Q: The target is the CENP-V/GFA domain-containing protein from Aspergillaceae, possibly just one domain of it: MSFFPTPTSERSTHQGSCHCGAVRFHFSLSPPLSEYPVVNCNCSICSKNGYLLVYPSLKDFTLESGDETIRTHQFGRHQAKHEFCGTCGSSCFIRLVGEDAPSIVAVNVRLLEECDLDKLNYKKVDGRSF
The starting binder is an antibody variable fragment, VH then VL, numbered sequentially along each chain: VH: DVQLQESGPSLVKPSQTLSLTCSVTGDIKNIFGLSWIRKFPGNRLEYMGYVEFFGGSLYNPSLKSRISITRDTSKNQYYLDLNSVTTEDTATYYCANMSFGYWGQGTLVTVSA VL: DIVLTQSPATLSVTPGNSVSLSCRASQSVGKFLHWYQQKSHESPRLLIKYTKSRDSGIPSRFSGSGSGTDFTLSINSVETEDFGMYFCQQEGYTPPTFGGGTKLEIK

Backbone model:
């Protein structure tokens, strides 16, 4: 099992922002979001931050603005940076730390523009069993 | 691309610990974590568990009291330990990254007195 | 655990004919159903991911369909290299589970 799917022949493009608009970004996904296994994990950090996660490749992700506004939370082995908007508190991204880390970024789809969250396909992960 | 190779003993006595190694070579940046799967005589496949980049593991509840899956990041190696084996643990053991369809060749482990 | 029931257990076919293999889940797994091929003395080979998406290098004669609890792998114009075992596998729920397999053999 893995948290992120492998690409298919199809892609979709998405834009998003935090509530106040200071953090703006876009990315593309394969498989497209309509077919993507969006991760819904019940662990503490995921529940508290309201994460619904997709994992674009870093080469397919662009932070358009708000780098200076983003703040970070780390814990445990400090291998993941939980990024949120320092102005409005929106939970935005998870970035991986280390030379051996996969070249992906986790994106909270709650921040996407023009996205009907009720129509997405959720993969439920029991993170409390970890 | 990525190659996976299982290694370890082919014969283990009942009550002992089965220990296997999966060695990963190639473009490892696509390897977020690794699973162990086994195939019993009669072609039944069982997912055993997974260890991820952060070191967290997920185990099949049927094995949870006996299994440990770990990673040595410096060696690009993954390990399976299965304690207190019985003849019912005789199977071909695979390591795999199932998201990308990478599987090792498999190694037959026989549990016999 | 989600039980995947594959039918038929064995399917005999003459090369050139088309076949369909069935996989039924004990409860809905959405679209998170994959198909593997395993030939004698080989490792499983990923064929179809997420119900219908062929993995890289898989011939177009393989196709997948279905959703929820009912899934089908179709092979148009079976070739001699296609004989072997076929397994479905779900990842909609933990732990992932496999079907019991369908053996595709020469008639």
């Amino acid at each position: 099992m893995s948290f992120f799917p492998t690409p298919t022949s199809e892609r979709s493009t998405h834009q998003g922002s935090c509530h106040c608009g200071a953090v703006r970004f876009h990315f593309s996904l394969s498989p497209p979001l309509s077919e993507y296994p969006v991760v819904n994990c019940n662990c503490s950090i995921c529940s508290k931050n309201g994460y619904l996660l997709v994992y674009p490749s870093l080469k397919d992700f662009t932070l358009e603005s708000g780098d200076e506004t983003i703040r970070t939370h780390q814990f445990g082995r400090h291998q993941a940076k939980h990024e949120f908007c320092g102005t409005c508190g929106s939970s935005c991204f998870i970035r991986l730390v280390g030379e051996d880390a996969p070249s992906i970024v986790a994106v909270n789809v709650r921040l996407l523009e023009e996205c009907d969250l009720d129509k997405l396909n959720y993969k439920k992960v029991d993170g409390r069993s970890f | 691309d990525v190659q996976l190779q299982e290694s370890g003993p082919s014969l283990v006595k009942p009550s002992q610990t089965l220990s296997l190694t999966c060695s990963v070579t190639g473009d490892i940046k696509n390897i977020f974590g690794l699973s162990w799967i086994r195939k019993f005589p009669g072609n039944r496949l069982e997912y055993m568990g997974y260890v991820e980049f952060f070191g967290g593991s997920l185990y099949n509840p049927s094995l949870k009291s006996r299994i440990s899956i770990t990673r040595d990041t410096s060696k690009n190696q993954y390990y399976l330990d299965l304690n207190s084996v019985t003849t019912e643990d005789t199977a071909t053991y695979y390591c795999a990254n199932m998201s990308f369809g990478y599987w090792g060749q498999g190694t037959l482990v026989t549990v016999s007195a | 655990d989600i039980v995947l029931t594959q039918s038929p257990a064995t399917l005999s076919v003459t090369p050139g004919n088309s076949v369909s293999l069935s996989c039924r889940a004990s409860q809905s797994v959405g679209k998170f159903l994959h198909w593997y091929q395993q030939k004698s003395h080989e490792s499983p080979r990923l064929l179809i991911k997420y119900t219908k998406s062929r993995d890289s290098g898989i011939p177009s004669r393989f196709s997948g369909s279905g959703s929820g609890t009912d899934f089908t792998l179709s092979i148009n114009s079976v070739e001699t290299e296609d004989f072997g075992m076929y397994f479905c596998q779900q990842e909609g729920y933990t732990p992932p589970t496999f079907g019991g397999g369908t053996k595709l053999e020469i008639k």
Which part of the target is in play?

A: A surface built from strands and loops. The strands supply Leu96, Val97 and the run from Asn121 to Val125. The loops supply the N-terminal stretch, the segment around Pro31 to Pro37, Asp100 to Pro102, and the tail near Phe130. It mixes greasy patches with charges of both signs: Glu10 and Glu35 are acidic, Lys123 and Lys124 basic. The starting design has no reliable modelled placement here, so its own contacts can't be described. Structures and outcomes alike are computed predictions, and no experiment has tested them.

Q: The first candidate puts tryptophan in place of Ser57 in CDR-H2 of VH. How should it be ranked against the baseline, the starting design, in binding the target?

A: Below it, by prediction, so the baseline stays. Serine is small and polar, tryptophan large and aromatic, but neither version gives a dependable pose. The contacts therefore can't say why the change hurts.

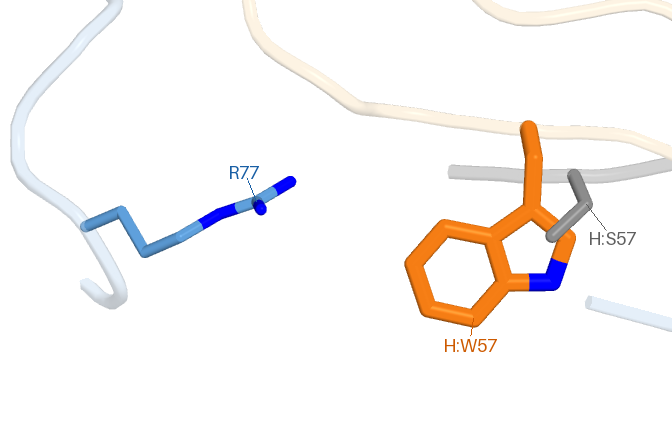
Tryptophan in place of VH Ser57, with the old side chain in gray, the new one in orange and the target's Arg77 in blue. Here and below, any dashes link polar atoms that lie close in one sampled model; the text goes by what most predictions agree on, which may be fewer bonds.

Q: Next, threonine in place of Tyr93, in CDR-L3 of VL. Is this candidate worse at binding than the baseline?

A: No, it's predicted to be better, and it becomes the new baseline. There is no trustworthy earlier pose to compare with. In the new one, Thr93 only grazes the target's Lys124, so the gain probably doesn't come from a strong contact of its own. Relief from tyrosine's bulk is one possible reason.

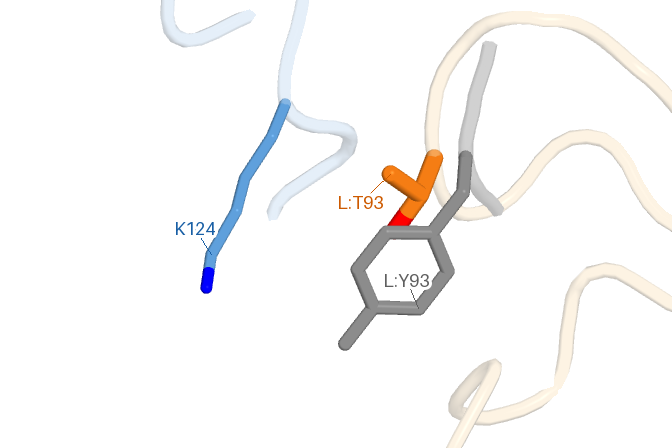
Threonine in place of VL Tyr93, with the target's Lys124 drawn.

Q: Also in CDR-L3, what's the binding verdict on aspartate in place of VL Glu91?

A: Unfavorable: weaker predicted binding, so the change is dropped. In the baseline, Glu91 lies against the target's Lys123 and forms a salt bridge with it. With aspartate, the model no longer settles on a confident pose. Aspartate keeps the negative charge but is one carbon shorter, so lost reach is a likely reason.

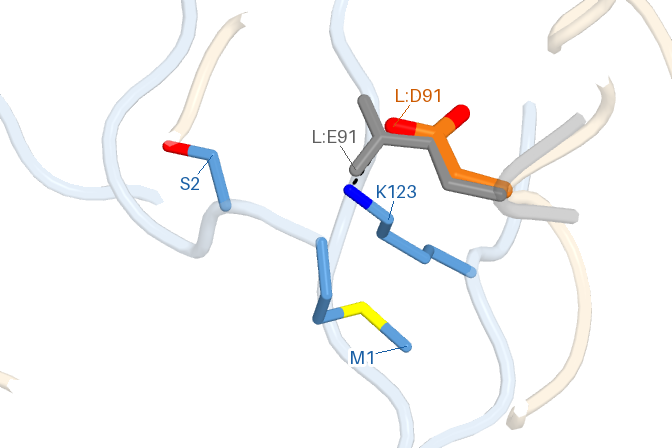
Aspartate in place of VL Glu91, with the target's Met1, Ser2 and Lys123 drawn.

Q: Back in CDR-H2, consider lysine in place of VH Phe53. Is that an improvement or a regression in binding?

A: A large regression, according to the prediction, and the baseline is unchanged. Phe53 sits against Asp100, Ala101 and Pro102 of the target, and the lysine version has no reliable pose. Lysine might have been drawn to Asp100, but that evidently doesn't make up for the loss of a greasy aromatic ring beside Ala101 and Pro102.

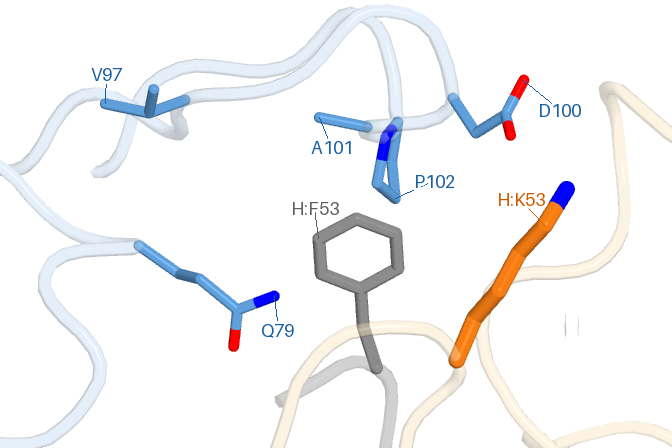
Lysine in place of VH Phe53, laid onto the earlier design's pose, with the target's Gln79, Val97, Asp100, Ala101 and Pro102 drawn.

Q: In CDR-L1, take leucine in place of VL Phe32. Is this candidate predicted to improve on the baseline?

A: Yes, by a large margin, and it becomes the new baseline. Phe32 touches the target's Pro37, Asn121, Tyr122 and Lys123; Leu32 keeps all of these but Tyr122. Nearby, VL Lys31 now packs on Asn121 and hydrogen-bonds to it through its backbone, while the side chain of VL Lys49 reaches the backbone of Pro7. Two VH hydrogen bonds disappear, from Phe54 to Arg77 and from Ser99 to Ser2. The smaller leucine may let the VL loop sit closer.

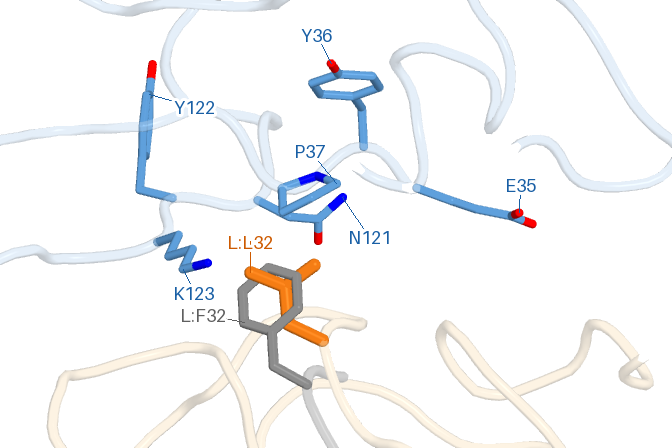
Leucine in place of VL Phe32, with the target's Glu35, Tyr36, Pro37, Asn121, Tyr122 and Lys123 drawn.

Q: The next candidate has two changes in CDR-L2 of VL: arginine in place of Lys52 and histidine in place of Ser53. Is it an improvement over the baseline for binding the target?

A: Yes, a predicted improvement, and both changes are carried forward. Arg52 keeps the salt bridges that Lys52 made with the target's Glu10 and Glu35. Ser53 touches only Thr8, whereas His53 also packs on Glu10 and hydrogen-bonds to Glu35. A larger polar side chain beside two acidic residues plausibly helps, but the changes came together, so neither can be given the credit.

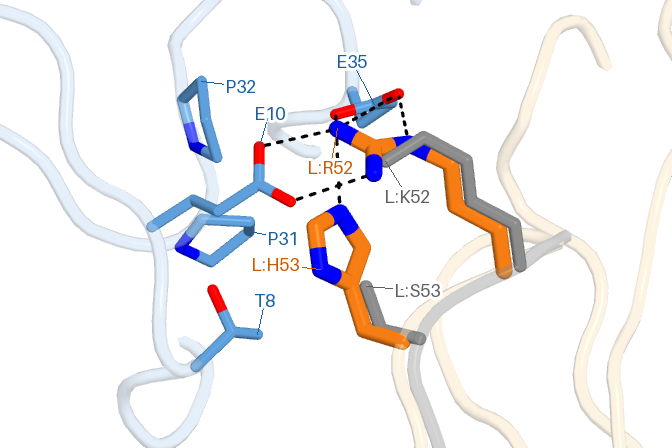
Arginine in place of VL Lys52 and histidine in place of VL Ser53, with the target's Thr8, Glu10, Pro31, Pro32 and Glu35 drawn.

Q: Return to VL Glu91 in CDR-L3, this time with tyrosine in its place. How should this candidate be ranked against the baseline?

A: Far below it, by prediction, so Glu91 stays. Tyr91 still packs on the target's Lys123, but the salt bridge is gone. A regained hydrogen bond from the backbone of VH Phe54 to Arg77 doesn't rescue it. The likely reason is that Lys123 needs a negative partner, which tyrosine isn't.

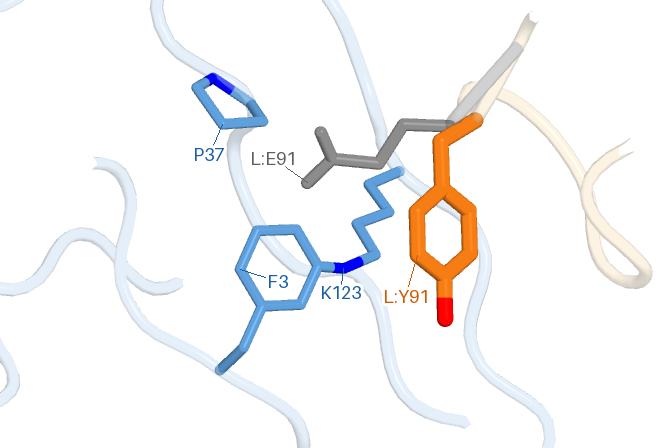
Tyrosine in place of VL Glu91, with the target's Phe3, Pro37 and Lys123 drawn.

Q: Now CDR-H3, with isoleucine in place of VH Phe100. Is this candidate worse at binding than the baseline?

A: No, the two are predicted to be comparable, and the baseline stays. Phe100 has no lasting contact with the target, while Ile100 packs on Thr6. Against that, VH Lys64 loses its hydrogen bond to the backbone of Ser129. The new contact seems to add little overall.

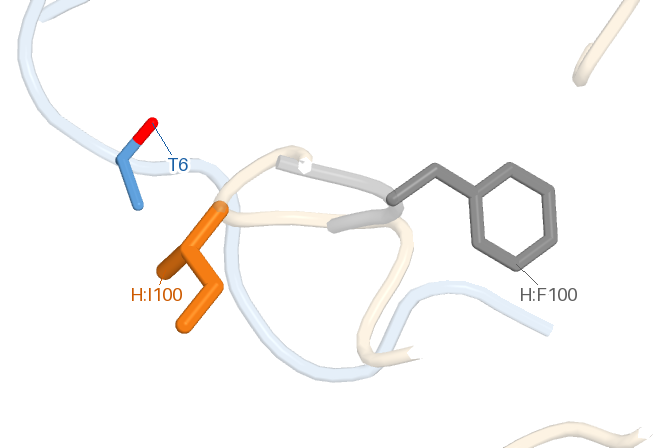
Isoleucine in place of VH Phe100, with the old binder laid onto the new pose and the target's Thr6 drawn.

Q: Another pair, both in VH: tryptophan in place of Phe54 in CDR-H2, and alanine in place of Met98 in CDR-H3. What's the binding verdict?

A: Indifferent: no real change is predicted, and neither is kept. Trp54 rests on the target's Gln79 and Leu96, just as Phe54 does, one aromatic ring system replacing another. Met98 packs on Phe3; Ala98 gives that up, packing instead on Ser2 and pairing with it backbone to backbone. Whether the two changes offset each other can't be told from the pair.

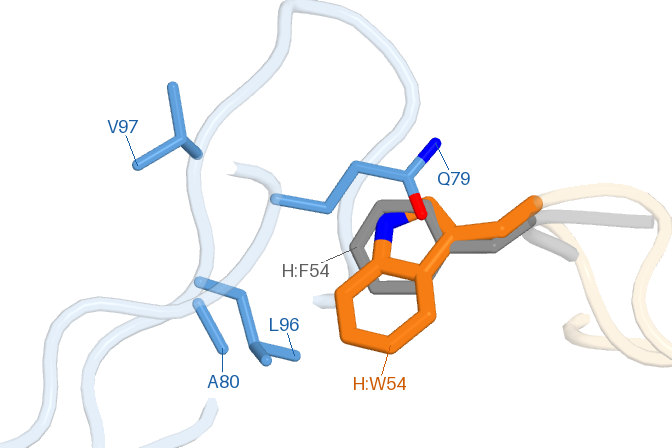
Tryptophan in place of VH Phe54, with the target's Gln79, Ala80, Leu96 and Val97 drawn.

Q: In CDR-H2, is isoleucine in place of VH Leu58 an improvement or a regression?

A: Neither; it's predicted to perform on par, so Leu58 remains. Both side chains pack on the target's Phe130, as might be expected of two greasy residues of equal size. Elsewhere, the side chain of VL Thr94 gains a hydrogen bond to the backbone of Lys124, and VH Lys64 loses its bond to Ser129.

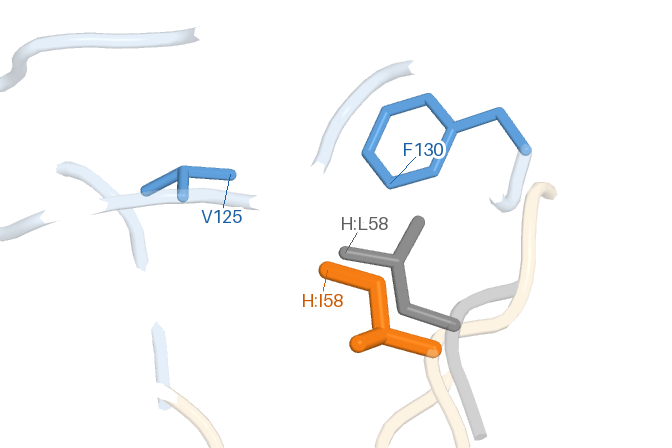
Isoleucine in place of VH Leu58, with the target's Val125 and Phe130 drawn.

Q: Back at VL position 93 in CDR-L3, try isoleucine in place of Thr93. Is it predicted to be an improvement on the baseline?

A: No, roughly equal, so threonine stays. Thr93 has only a slight contact with the target's Lys124, and Ile93 has no steady one. With so little touching here, swapping a polar side chain for a greasy one plausibly matters little. Small hydrogen-bond shifts elsewhere go both ways.

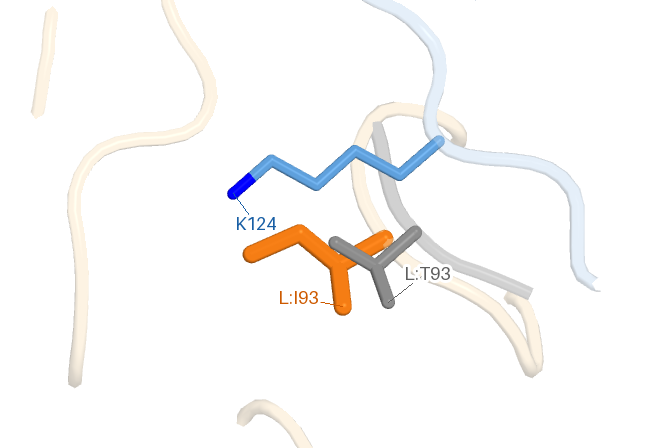
Isoleucine in place of VL Thr93, with the target's Lys124 drawn.

Q: In CDR-L1, put methionine in place of VL Leu32. Is that an improvement over the baseline?

A: No, it's a large predicted step backward, and Leu32 is retained. Met32 keeps contact with Pro37, Asn121 and Lys123 and adds Tyr122, so counting neighbors would mislead. One visible cost is that VL Glu91 no longer packs on Lys123. Methionine's longer, more flexible chain may suit this spot less than compact leucine, though the contacts don't fully explain so big a drop.

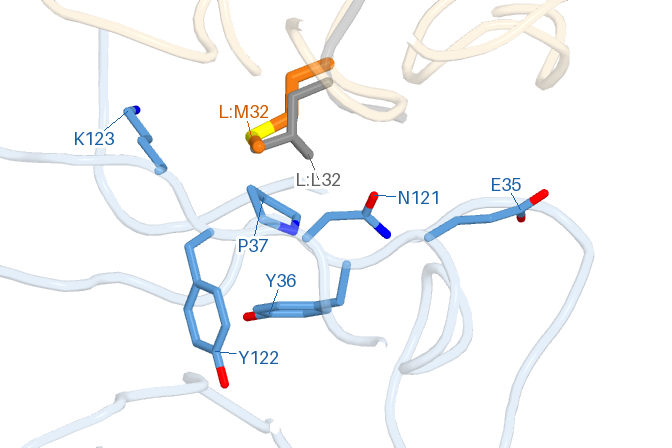
Methionine in place of VL Leu32, with the target's Glu35, Tyr36, Pro37, Asn121, Tyr122 and Lys123 drawn.

Q: Take VH Leu58 in CDR-H2 again, now with serine in its place. How does this candidate rank against the baseline?

A: Level with it, by prediction, and the baseline holds. Even the small, polar Ser58 still packs on the target's Phe130, and VH Met98 gains a backbone-to-backbone hydrogen bond with Ser2. Greasy bulk at position 58 appears to count for little.

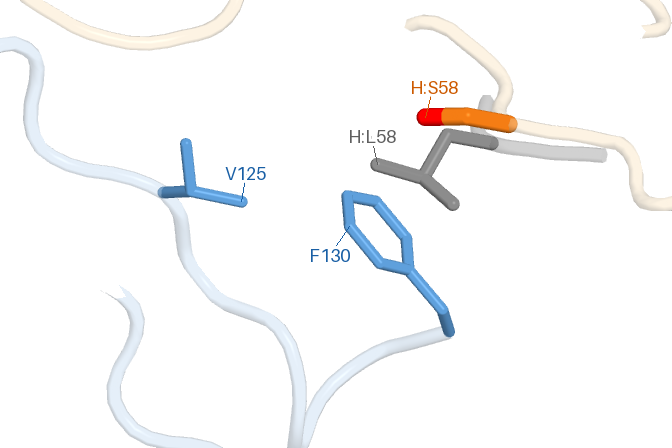
Serine in place of VH Leu58, with the target's Val125 and Phe130 drawn.

Q: In CDR-L1, consider tyrosine in place of VL Lys31. Is it worse at binding than the baseline?

A: Yes, worse, according to the prediction, so Lys31 stays. The listed contacts are the same: each residue packs on the target's Glu35 and Asn121 and hydrogen-bonds to Asn121 through its backbone. What differs is charge, and losing a positive one beside acidic Glu35 is the likeliest reason.

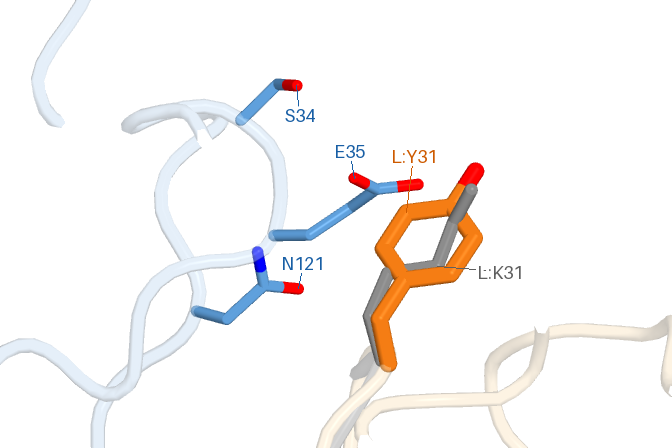
Tyrosine in place of VL Lys31, with the target's Ser34, Glu35 and Asn121 drawn.

Q: One more pair: leucine in place of VH Phe100 in CDR-H3, and aspartate in place of VL Gly30 in CDR-L1. What's the verdict?

A: Indifferent: binding is predicted to be about the same, and neither change is adopted. Leu100 packs on the target's Thr6, which Phe100 doesn't. Gly30 just brushes Asn121, while Asp30 packs on it and hydrogen-bonds to the backbone of Tyr122. VL Lys31 also gains a salt bridge with Glu35, but VL His53 loses its hydrogen bond to that residue. Why the additions bring no net gain isn't clear from the contacts.

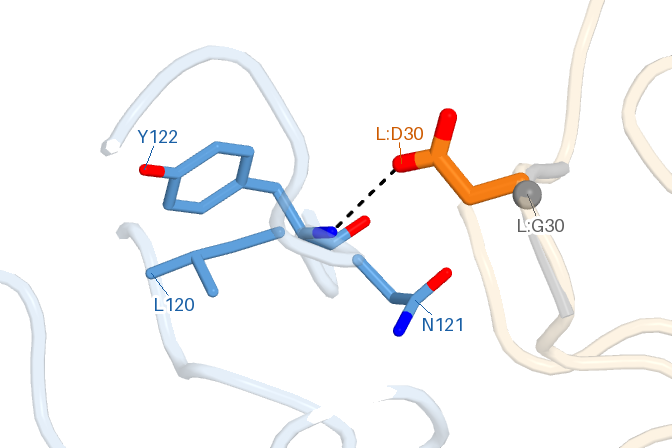
Aspartate in place of VL Gly30, with the target's Leu120, Asn121 and Tyr122 drawn.

Q: Which design stands as the overall best?

A: The baseline with four changes, all in VL: threonine in place of Tyr93, leucine in place of Phe32, arginine in place of Lys52 and histidine in place of Ser53. It is predicted to bind far better than the starting design, with a confidently modelled interface. Its sequence is: VH: DVQLQESGPSLVKPSQTLSLTCSVTGDIKNIFGLSWIRKFPGNRLEYMGYVEFFGGSLYNPSLKSRISITRDTSKNQYYLDLNSVTTEDTATYYCANMSFGYWGQGTLVTVSA VL: DIVLTQSPATLSVTPGNSVSLSCRASQSVGKLLHWYQQKSHESPRLLIKYTRHRDSGIPSRFSGSGSGTDFTLSINSVETEDFGMYFCQQEGTTPPTFGGGTKLEIK

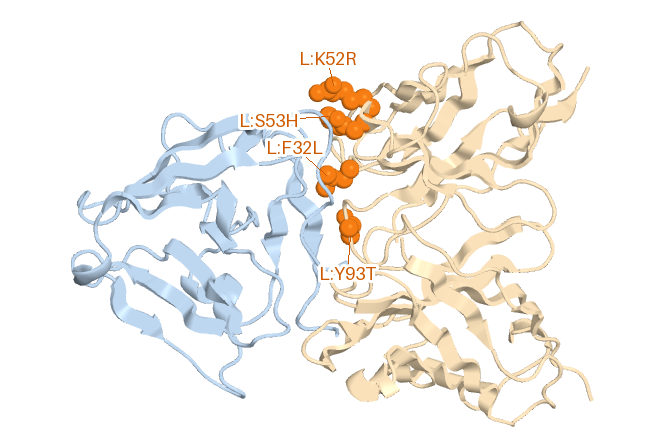
The whole final complex, with the target in pale blue, the binder in pale orange and the side chains that differ from the start as orange spheres.

Q: So what does this target want from a binder?

A: The predictions favor matching its charges first. VL position 91 calls for glutamate facing Lys123; shorter aspartate and uncharged tyrosine both fare worse. VL position 31 favors lysine over tyrosine near Glu35. Arginine at VL 52 and histidine at VL 53 suit the acidic pair Glu10 and Glu35, though they were only tried together.

Shape comes next. VL position 32 favors compact leucine over phenylalanine or methionine, against Pro37, Asn121 and Lys123. VH position 53 wants a greasy aromatic such as phenylalanine against Ala101 and Pro102, not a charged lysine. At VL 93, threonine and isoleucine do equally well, and tyrosine is best avoided; at VH 57, so is tryptophan.

Other places are forgiving. VH 58 accepts leucine, isoleucine or serine against Phe130, and VH 100 gains nothing clear from touching Thr6. An extra contact, then, is no promise of stronger predicted binding.